Scientist: The target is a polyketide cyclase/dehydrase and lipid transport protein from Pseudomonadota, possibly just one domain: MTQRRITLIMPASAAEAFEAFHNHDIRRQWDTLLSAAGVEGGGNHPYIGAITFNQGRGWKRHFALRTRFVNYLPPKVAAAVLVEPAGWFHWWAASMRHRDLGNQTSELIYTFNVQLRPRWLGWLLDPLVQRIFEYETRQRFAAMAGYLRDRNDTQAS

The starting nanobody is: QVQLVESGGGLVQPGGSLRLSCAASGRISEWESMNWVRQPPGKGLEWVSGINYDGSSKTYADSVEGRFTIIRDNDKKMVYLQMTSLKTEDTAVYYCARTDIFEGPLAYEGQGTQVTVSS

The two are predicted to dock like this:
Amino acid sequence: MTQRRITLIMPASAAEAFEAFHNHDIRRQWDTLLSAAGVEGGGNHPYIGAITFNQGRGWKRHFALRTRFVNYLPPKVAAAVLVEPAGWFHWWAASMRHRDLGNQTSELIYTFNVQLRPRWLGWLLDPLVQRIFEYETRQRFAAMAGYLRDRNDTQAS
Amino acid sequence: QVQLVESGGGLVQPGGSLRLSCAASGRISEWESMNWVRQPPGKGLEWVSGINYDGSSKTYADSVEGRFTIIRDNDKKMVYLQMTSLKTEDTAVYYCARTDIFEGPLAYEGQGTQVTVSS
């Protein structure tokens, strides 16, 4: 299964970065690329088995992906998989892991795979879609890093 | 390197039972979840069930809840899927998959085990 990987250094501990992404109260403060996101049934945090949804902005608001968490072990790892094919997506899976580096920094590794449907079209276009997802995901992580940097600078003052 | 070997599939009548086994060779991290995914004939992959590292959290797809039970034995490096009340819709190749910090989400490398439910 072909995967793409994003490795970034976050200006926060693993616990802080994990919480900023997976606590929806915090995530709404920095993630301006979403029009809606949440845990089905309510709550601020995913858990193993939880179904979450993510809806984009603008023309992307017509895509709402329902994903189920198959691993959730804060602050180390979270992983989710598409519950059912939706729109053009046949398969989507992603994992996010964190490792403390000290000095209020941590390593974030995000790995994902996207496959389109029908499969013959996906064979042609999967690489392009994966590059687009990678670009958007890097923008989202840059926003999270900015939030974390500002928060930690305020707390250190 | 971790190899996952599935076994226990076979032909069974509707309403029957089977127990699938997944044997892992190599080290399984204590923070990995283990999962079962399946591929019905002519269709894409479908997540079936998952279990966290200590067995305290078990999850199931809606289509199998109440009928399937996932079991993990870390001492023997085994994961099982106990299937009961089998339906023709459960016919698929079943794969054992893990989430690993190095291999990414739902890595599976085995050949799978065929389950066929038919009259």

Colleague: Every structure and binding outcome here comes from prediction, not measurement.

Scientist: What does the binder mutation E32S do?

Colleague: It is predicted to bind worse. E32 only grazes the target's N71, which hardly explains the drop, and the variant has no reliable pose to inspect.

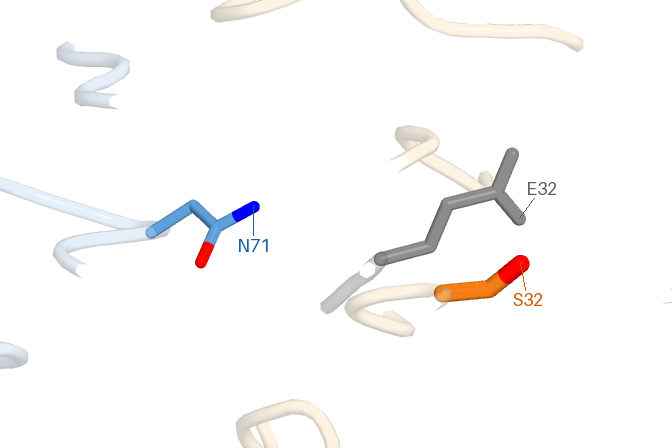
E32S near target N71, overlaid on the earlier pose, with the old side chain gray, the new one orange and target residues blue. Each close-up shows one of several predicted models, with close polar atoms joined by dashes; the discussion ignores those that don't recur across predictions.

Scientist: What about W31D, T99Y and P105Y together?

Colleague: Predicted affinity is lower. Originally, W31 rests on target V77, T99 hydrogen-bonds to target N71, and P105 lies against target strand residues A93, A94, S95 and T111. The tyrosines may crowd this surface, but the pose is uncertain and no mutation can be singled out.

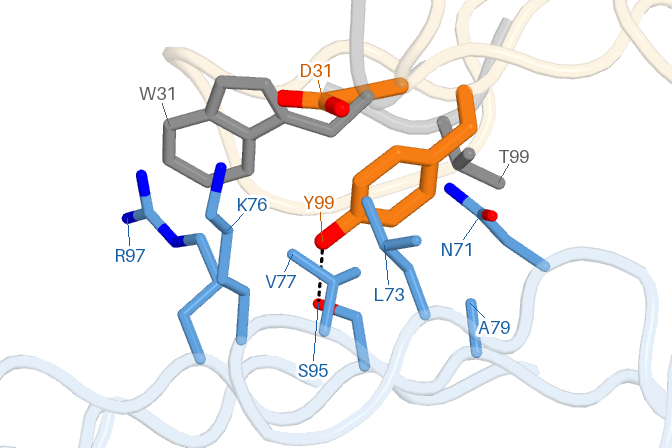
W31D and T99Y with target N71, K76, V77 and A79.

Scientist: And S33Y, Y53F and P105S?

Colleague: That variant underperforms in silico, with no dependable pose. It replaces both the proline and S33, which hydrogen-bonds to the backbone of target V70. The binder's Y53 has no consistent contact, so the other two are likelier causes.

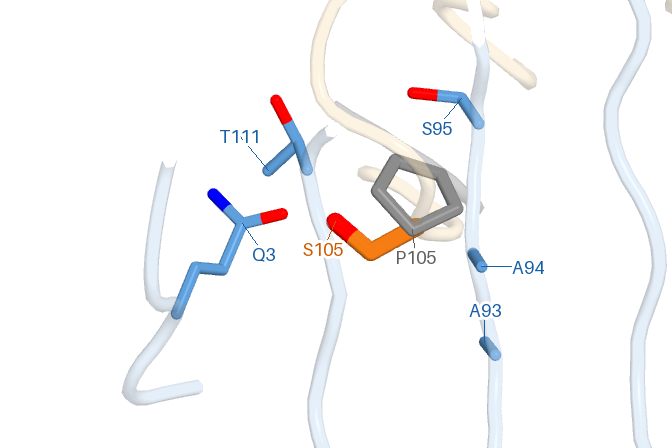
P105S overlaid on the earlier pose, beside target A93, A94, S95 and T111.

Scientist: How do N52L, D100F and P105Q fare?

Colleague: Together they are expected to hurt. N52 leans on the target's loop residue I48, while D100 brushes target R97. A flexible, polar glutamine may fit the strands less neatly than compact proline, though the variant's placement is unresolved.

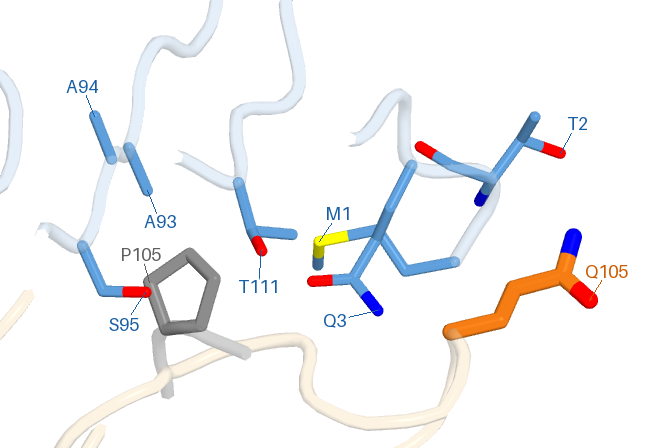
P105Q overlaid on the earlier pose, near target Q3, A93, S95 and T111.

Scientist: Suppose we combine S57M, D100S and L106R.

Colleague: The result is predicted to bind worse. S57 and D100 make only marginal contacts, but L106 nestles against the target's V70, V81 and W91. A charge plausibly suits that hydrophobic patch poorly, although there is no trustworthy pose to confirm it.

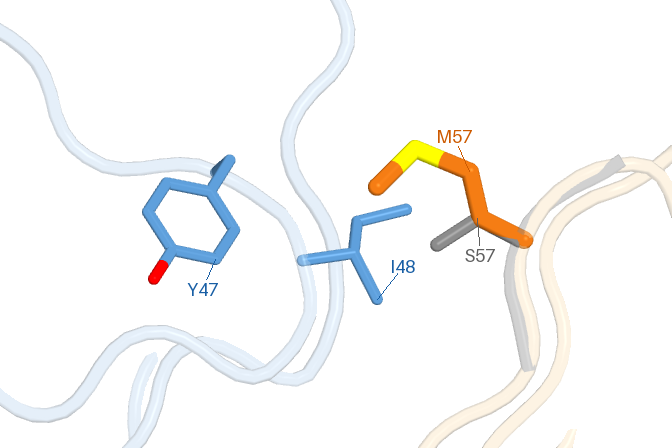
S57M overlaid on the earlier pose, beside target Y47 and I48.

Scientist: What happens with G104Y alone?

Colleague: Predicted affinity is lower, and the binding geometry becomes unclear. G104 skims the target's Q3, S95 and T111. There may be no room for a ring, or the binder loop may need glycine's backbone freedom.

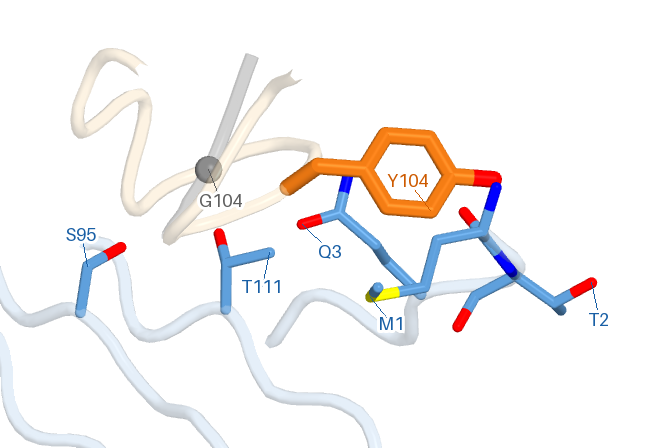
G104Y overlaid on the earlier pose, near target Q3, S95 and T111.

Scientist: How about S33T, P105L and L106V?

Colleague: They underperform in silico. All three original residues contact the target's strands, around V70, W91 and A93. The replacements keep similar polarity, so shape may matter here, but an uncertain pose leaves the cause open.

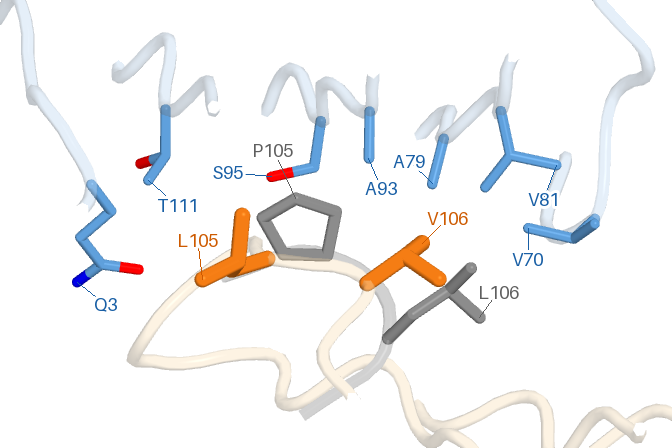
P105L and L106V with target V70, V81, A93 and T111.

Scientist: What do N35Y, I101D and F102Y give?

Colleague: Predicted affinity is about the same, so the start remains the working design. Y35 reaches target V70 and V81, where asparagine hardly touches. D101 adds a salt bridge to target R97, and both D101 and Y102 form backbone hydrogen bonds with target R5. The binder's L106 loses target V81, however, so gains and losses may cancel.

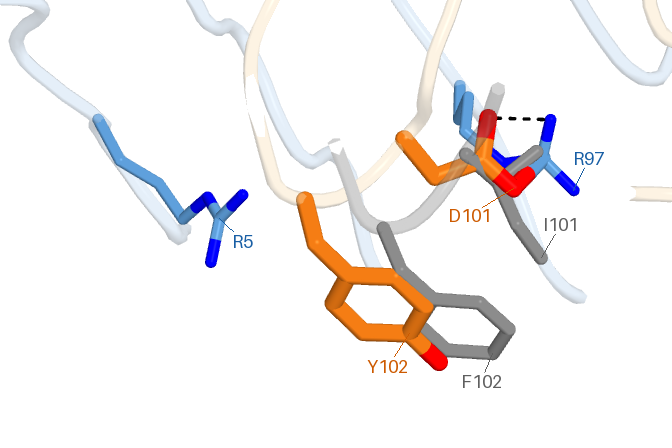
I101D and F102Y with target R5 and R97.

Scientist: And N52H?

Colleague: It is expected to hurt. The larger histidine may not fit where asparagine meets target I48, though the variant cannot be placed with confidence.

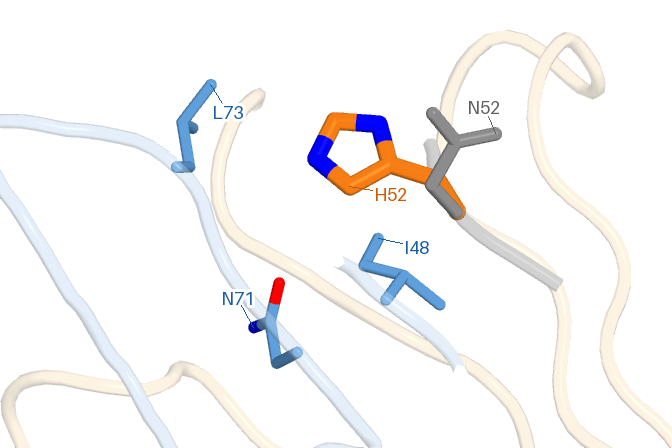
N52H overlaid on the earlier pose, near target I48, N71 and L73.

Scientist: What does N35F do by itself?

Colleague: It is predicted to bind worse, without a settled pose. N35 sits at the edge of contact with target V70, and a ring there may disturb neighboring binder residues.

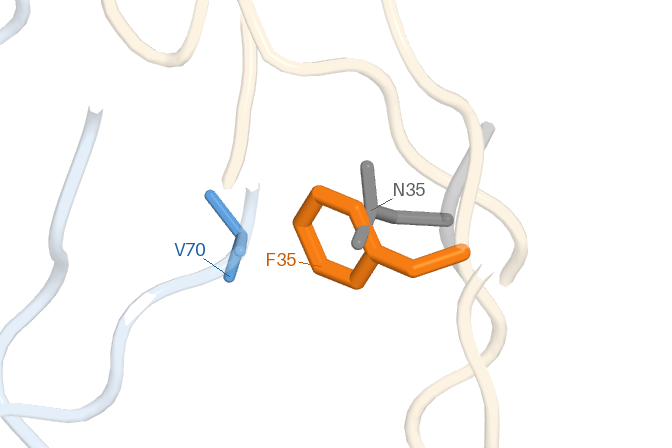
N35F beside target V70.

Scientist: Now take W31D, T99Q and F102D.

Colleague: This variant is predicted to bind far better and becomes the working design. D31 keeps the backbone hydrogen bond to target N71 and trades contact with target V77 for a salt bridge to target K76. Q99 retains threonine's hydrogen bond to N71 and extends to target S95. D102, like the phenylalanine, lightly touches target R5.

Elsewhere, binder D62 gains a salt bridge to target R68, binder G44 a backbone hydrogen bond to target H90, and binder P105 contact with target F112. Added negative charge plausibly suits this basic surface, but no mutation is isolated, and W31D also appears in an earlier variant with lower predicted affinity.

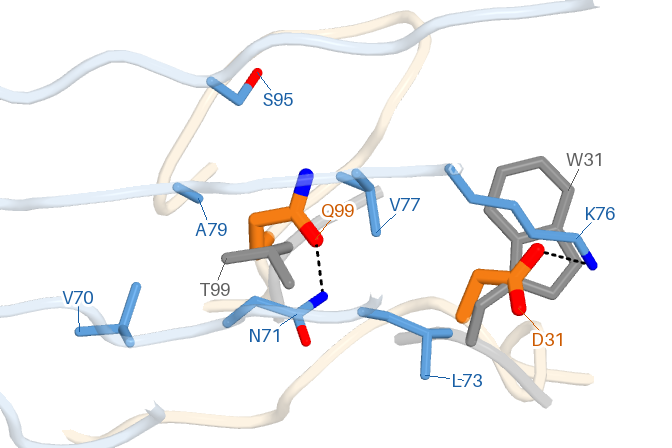
W31D and T99Q with target N71, K76, A79 and S95.

Scientist: On that background, what about N35W?

Colleague: Predicted affinity is far lower. Unlike asparagine, tryptophan presses against the target's V70, W91 and A93, while binder L106 loses target V81. Crowding is plausible, but the tyrosine-containing variant loses that same contact and holds level, so the loss alone cannot explain it.

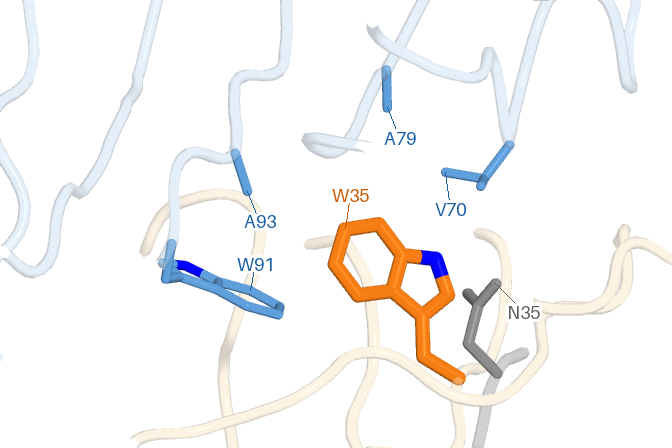
N35W with target V70, A79, W91 and A93.

Scientist: And S33A?

Colleague: It outperforms the working design in silico and is carried forward. Alanine gives up the hydrogen bond to target V70 but stays against target N71, and binder Q99 gains a hydrogen bond to target S95. Removing the hydroxyl may let the glutamine settle differently.

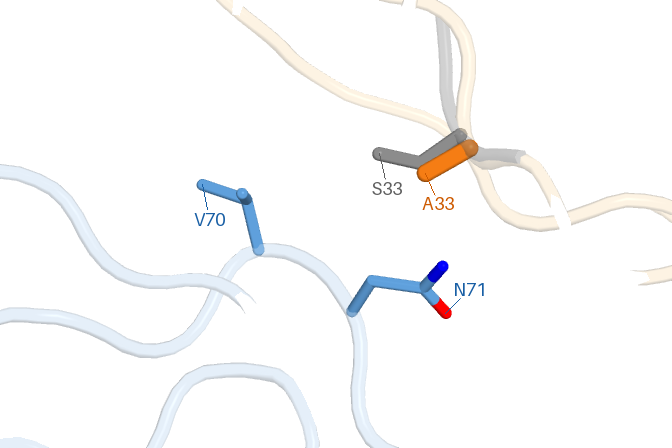
S33A beside target V70 and N71.

Scientist: What comes of S57T?

Colleague: Predicted binding is essentially unchanged, so serine stays. Both residues lie against target I48, and the extra methyl finds no new partner.

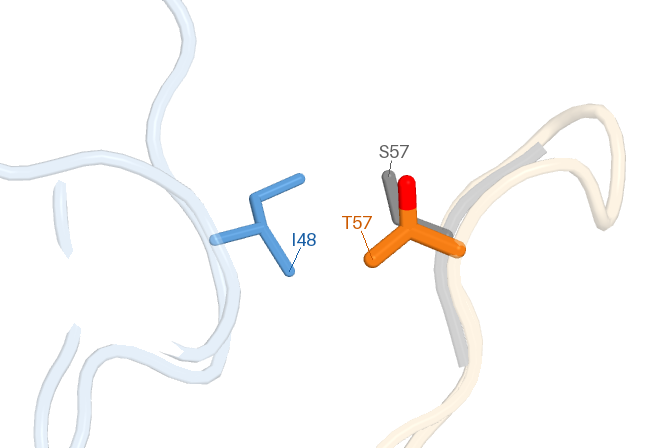
S57T beside target I48.

Scientist: How does I101V compare?

Colleague: It roughly ties in silico and is not kept. Valine stays against target R97 and exchanges target I109 for V77, apparently an even hydrophobic trade.

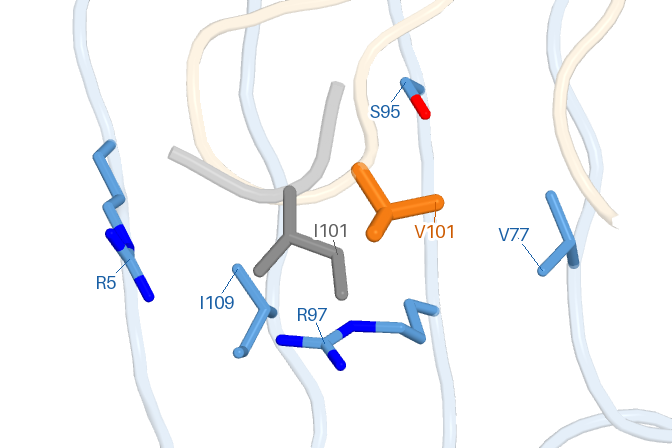
I101V with target V77, R97 and I109.

Scientist: What about A33S, S57V and I101S together?

Colleague: Predicted affinity is higher, making this the working design. The restored S33 only brushes target V70 and N71, V57 offers target I48 a nonpolar partner, and S101 gives up isoleucine's contacts. Next door, binder D100 gains a hydrogen bond to target S95 and a salt bridge to target R97, while binder D102 gains a backbone hydrogen bond to target Q3.

In exchange, the salt bridges from binder D31 and D102 to target K76 and R5 disappear, as does the hydrogen bond from binder Q99 to S95. A smaller residue at 101 may let the loop rearrange, but the credit belongs to the set.

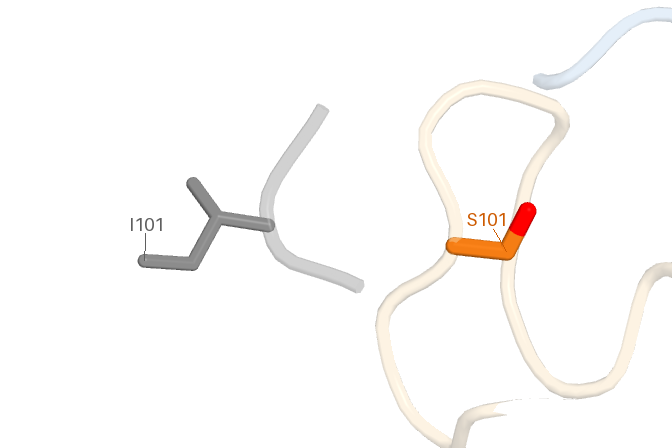
I101S with the old binder overlaid on the new pose, and no target residue near enough to draw.

Scientist: And E32R, D100G and L106I?

Colleague: They are expected to hurt badly, and are not kept. Glycine removes D100's bonds to target S95 and R97. R32 brings positive charge to a position formerly near R97 and finds no steady partner, while I106 holds target V81 and W91 but loses A93. The pose shifts, and binder D31 loses its bonds to target N71 and R97. New contacts with target H90 and G49 apparently do not compensate.

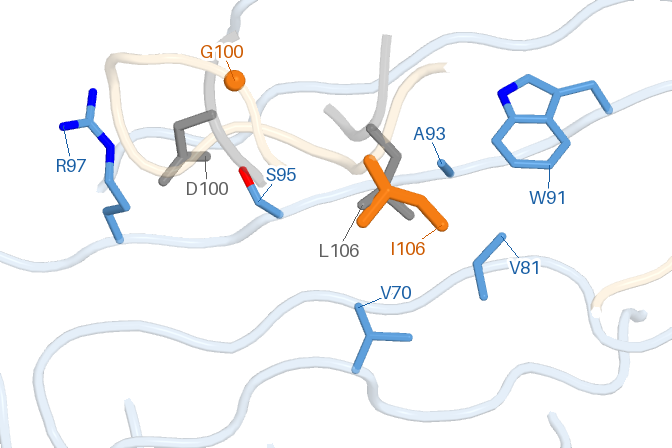
L106I and D100G with target V81, W91, A93, S95 and R97.

Scientist: Which design comes out best overall?

Colleague: The one carrying W31D, S57V, T99Q, I101S and F102D, which is predicted to bind far better than the start, with a confidently modelled interface: QVQLVESGGGLVQPGGSLRLSCAASGRISEDESMNWVRQPPGKGLEWVSGINYDGSVKTYADSVEGRFTIIRDNDKKMVYLQMTSLKTEDTAVYYCARQDSDEGPLAYEGQGTQVTVSS

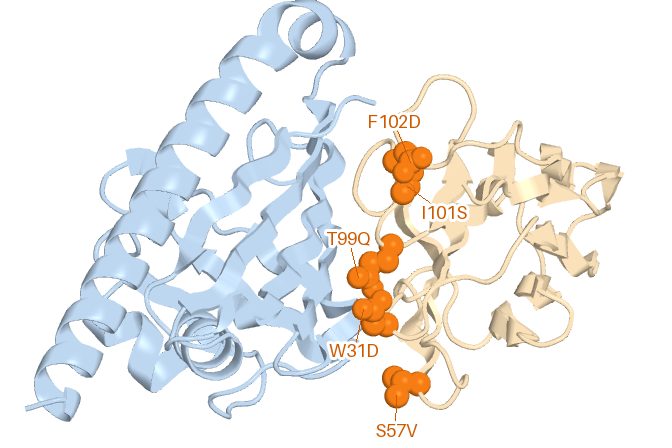
The whole final complex, with the target pale blue, the binder pale orange and side chains that differ from the start as orange spheres.

Scientist: So what does this target want from a binder?

Colleague: The predictions favor a closely fitted hydrophobic center. Binder P105 lies on the target's A93, A94, T111 and F112, while binder L106, W47, L45 and V37 gather around target W91. Binder V57 and T59 cover target I48, with several small side chains tolerated at 57.

Around that center, they favor acidic and hydrogen-bonding groups: binder D31 and D100 for target R97, binder D62 for target R68, and binder Q99 for target N71. Small residues suffice at binder positions 33 and 101.

They argue against phenylalanine or tryptophan at binder position 35, tyrosine at 104, histidine at 52 and serine at 32. Every variant replacing the binder's D100, P105 or L106 also underperforms in silico, though always alongside other mutations, so keeping those residues is the cautious choice.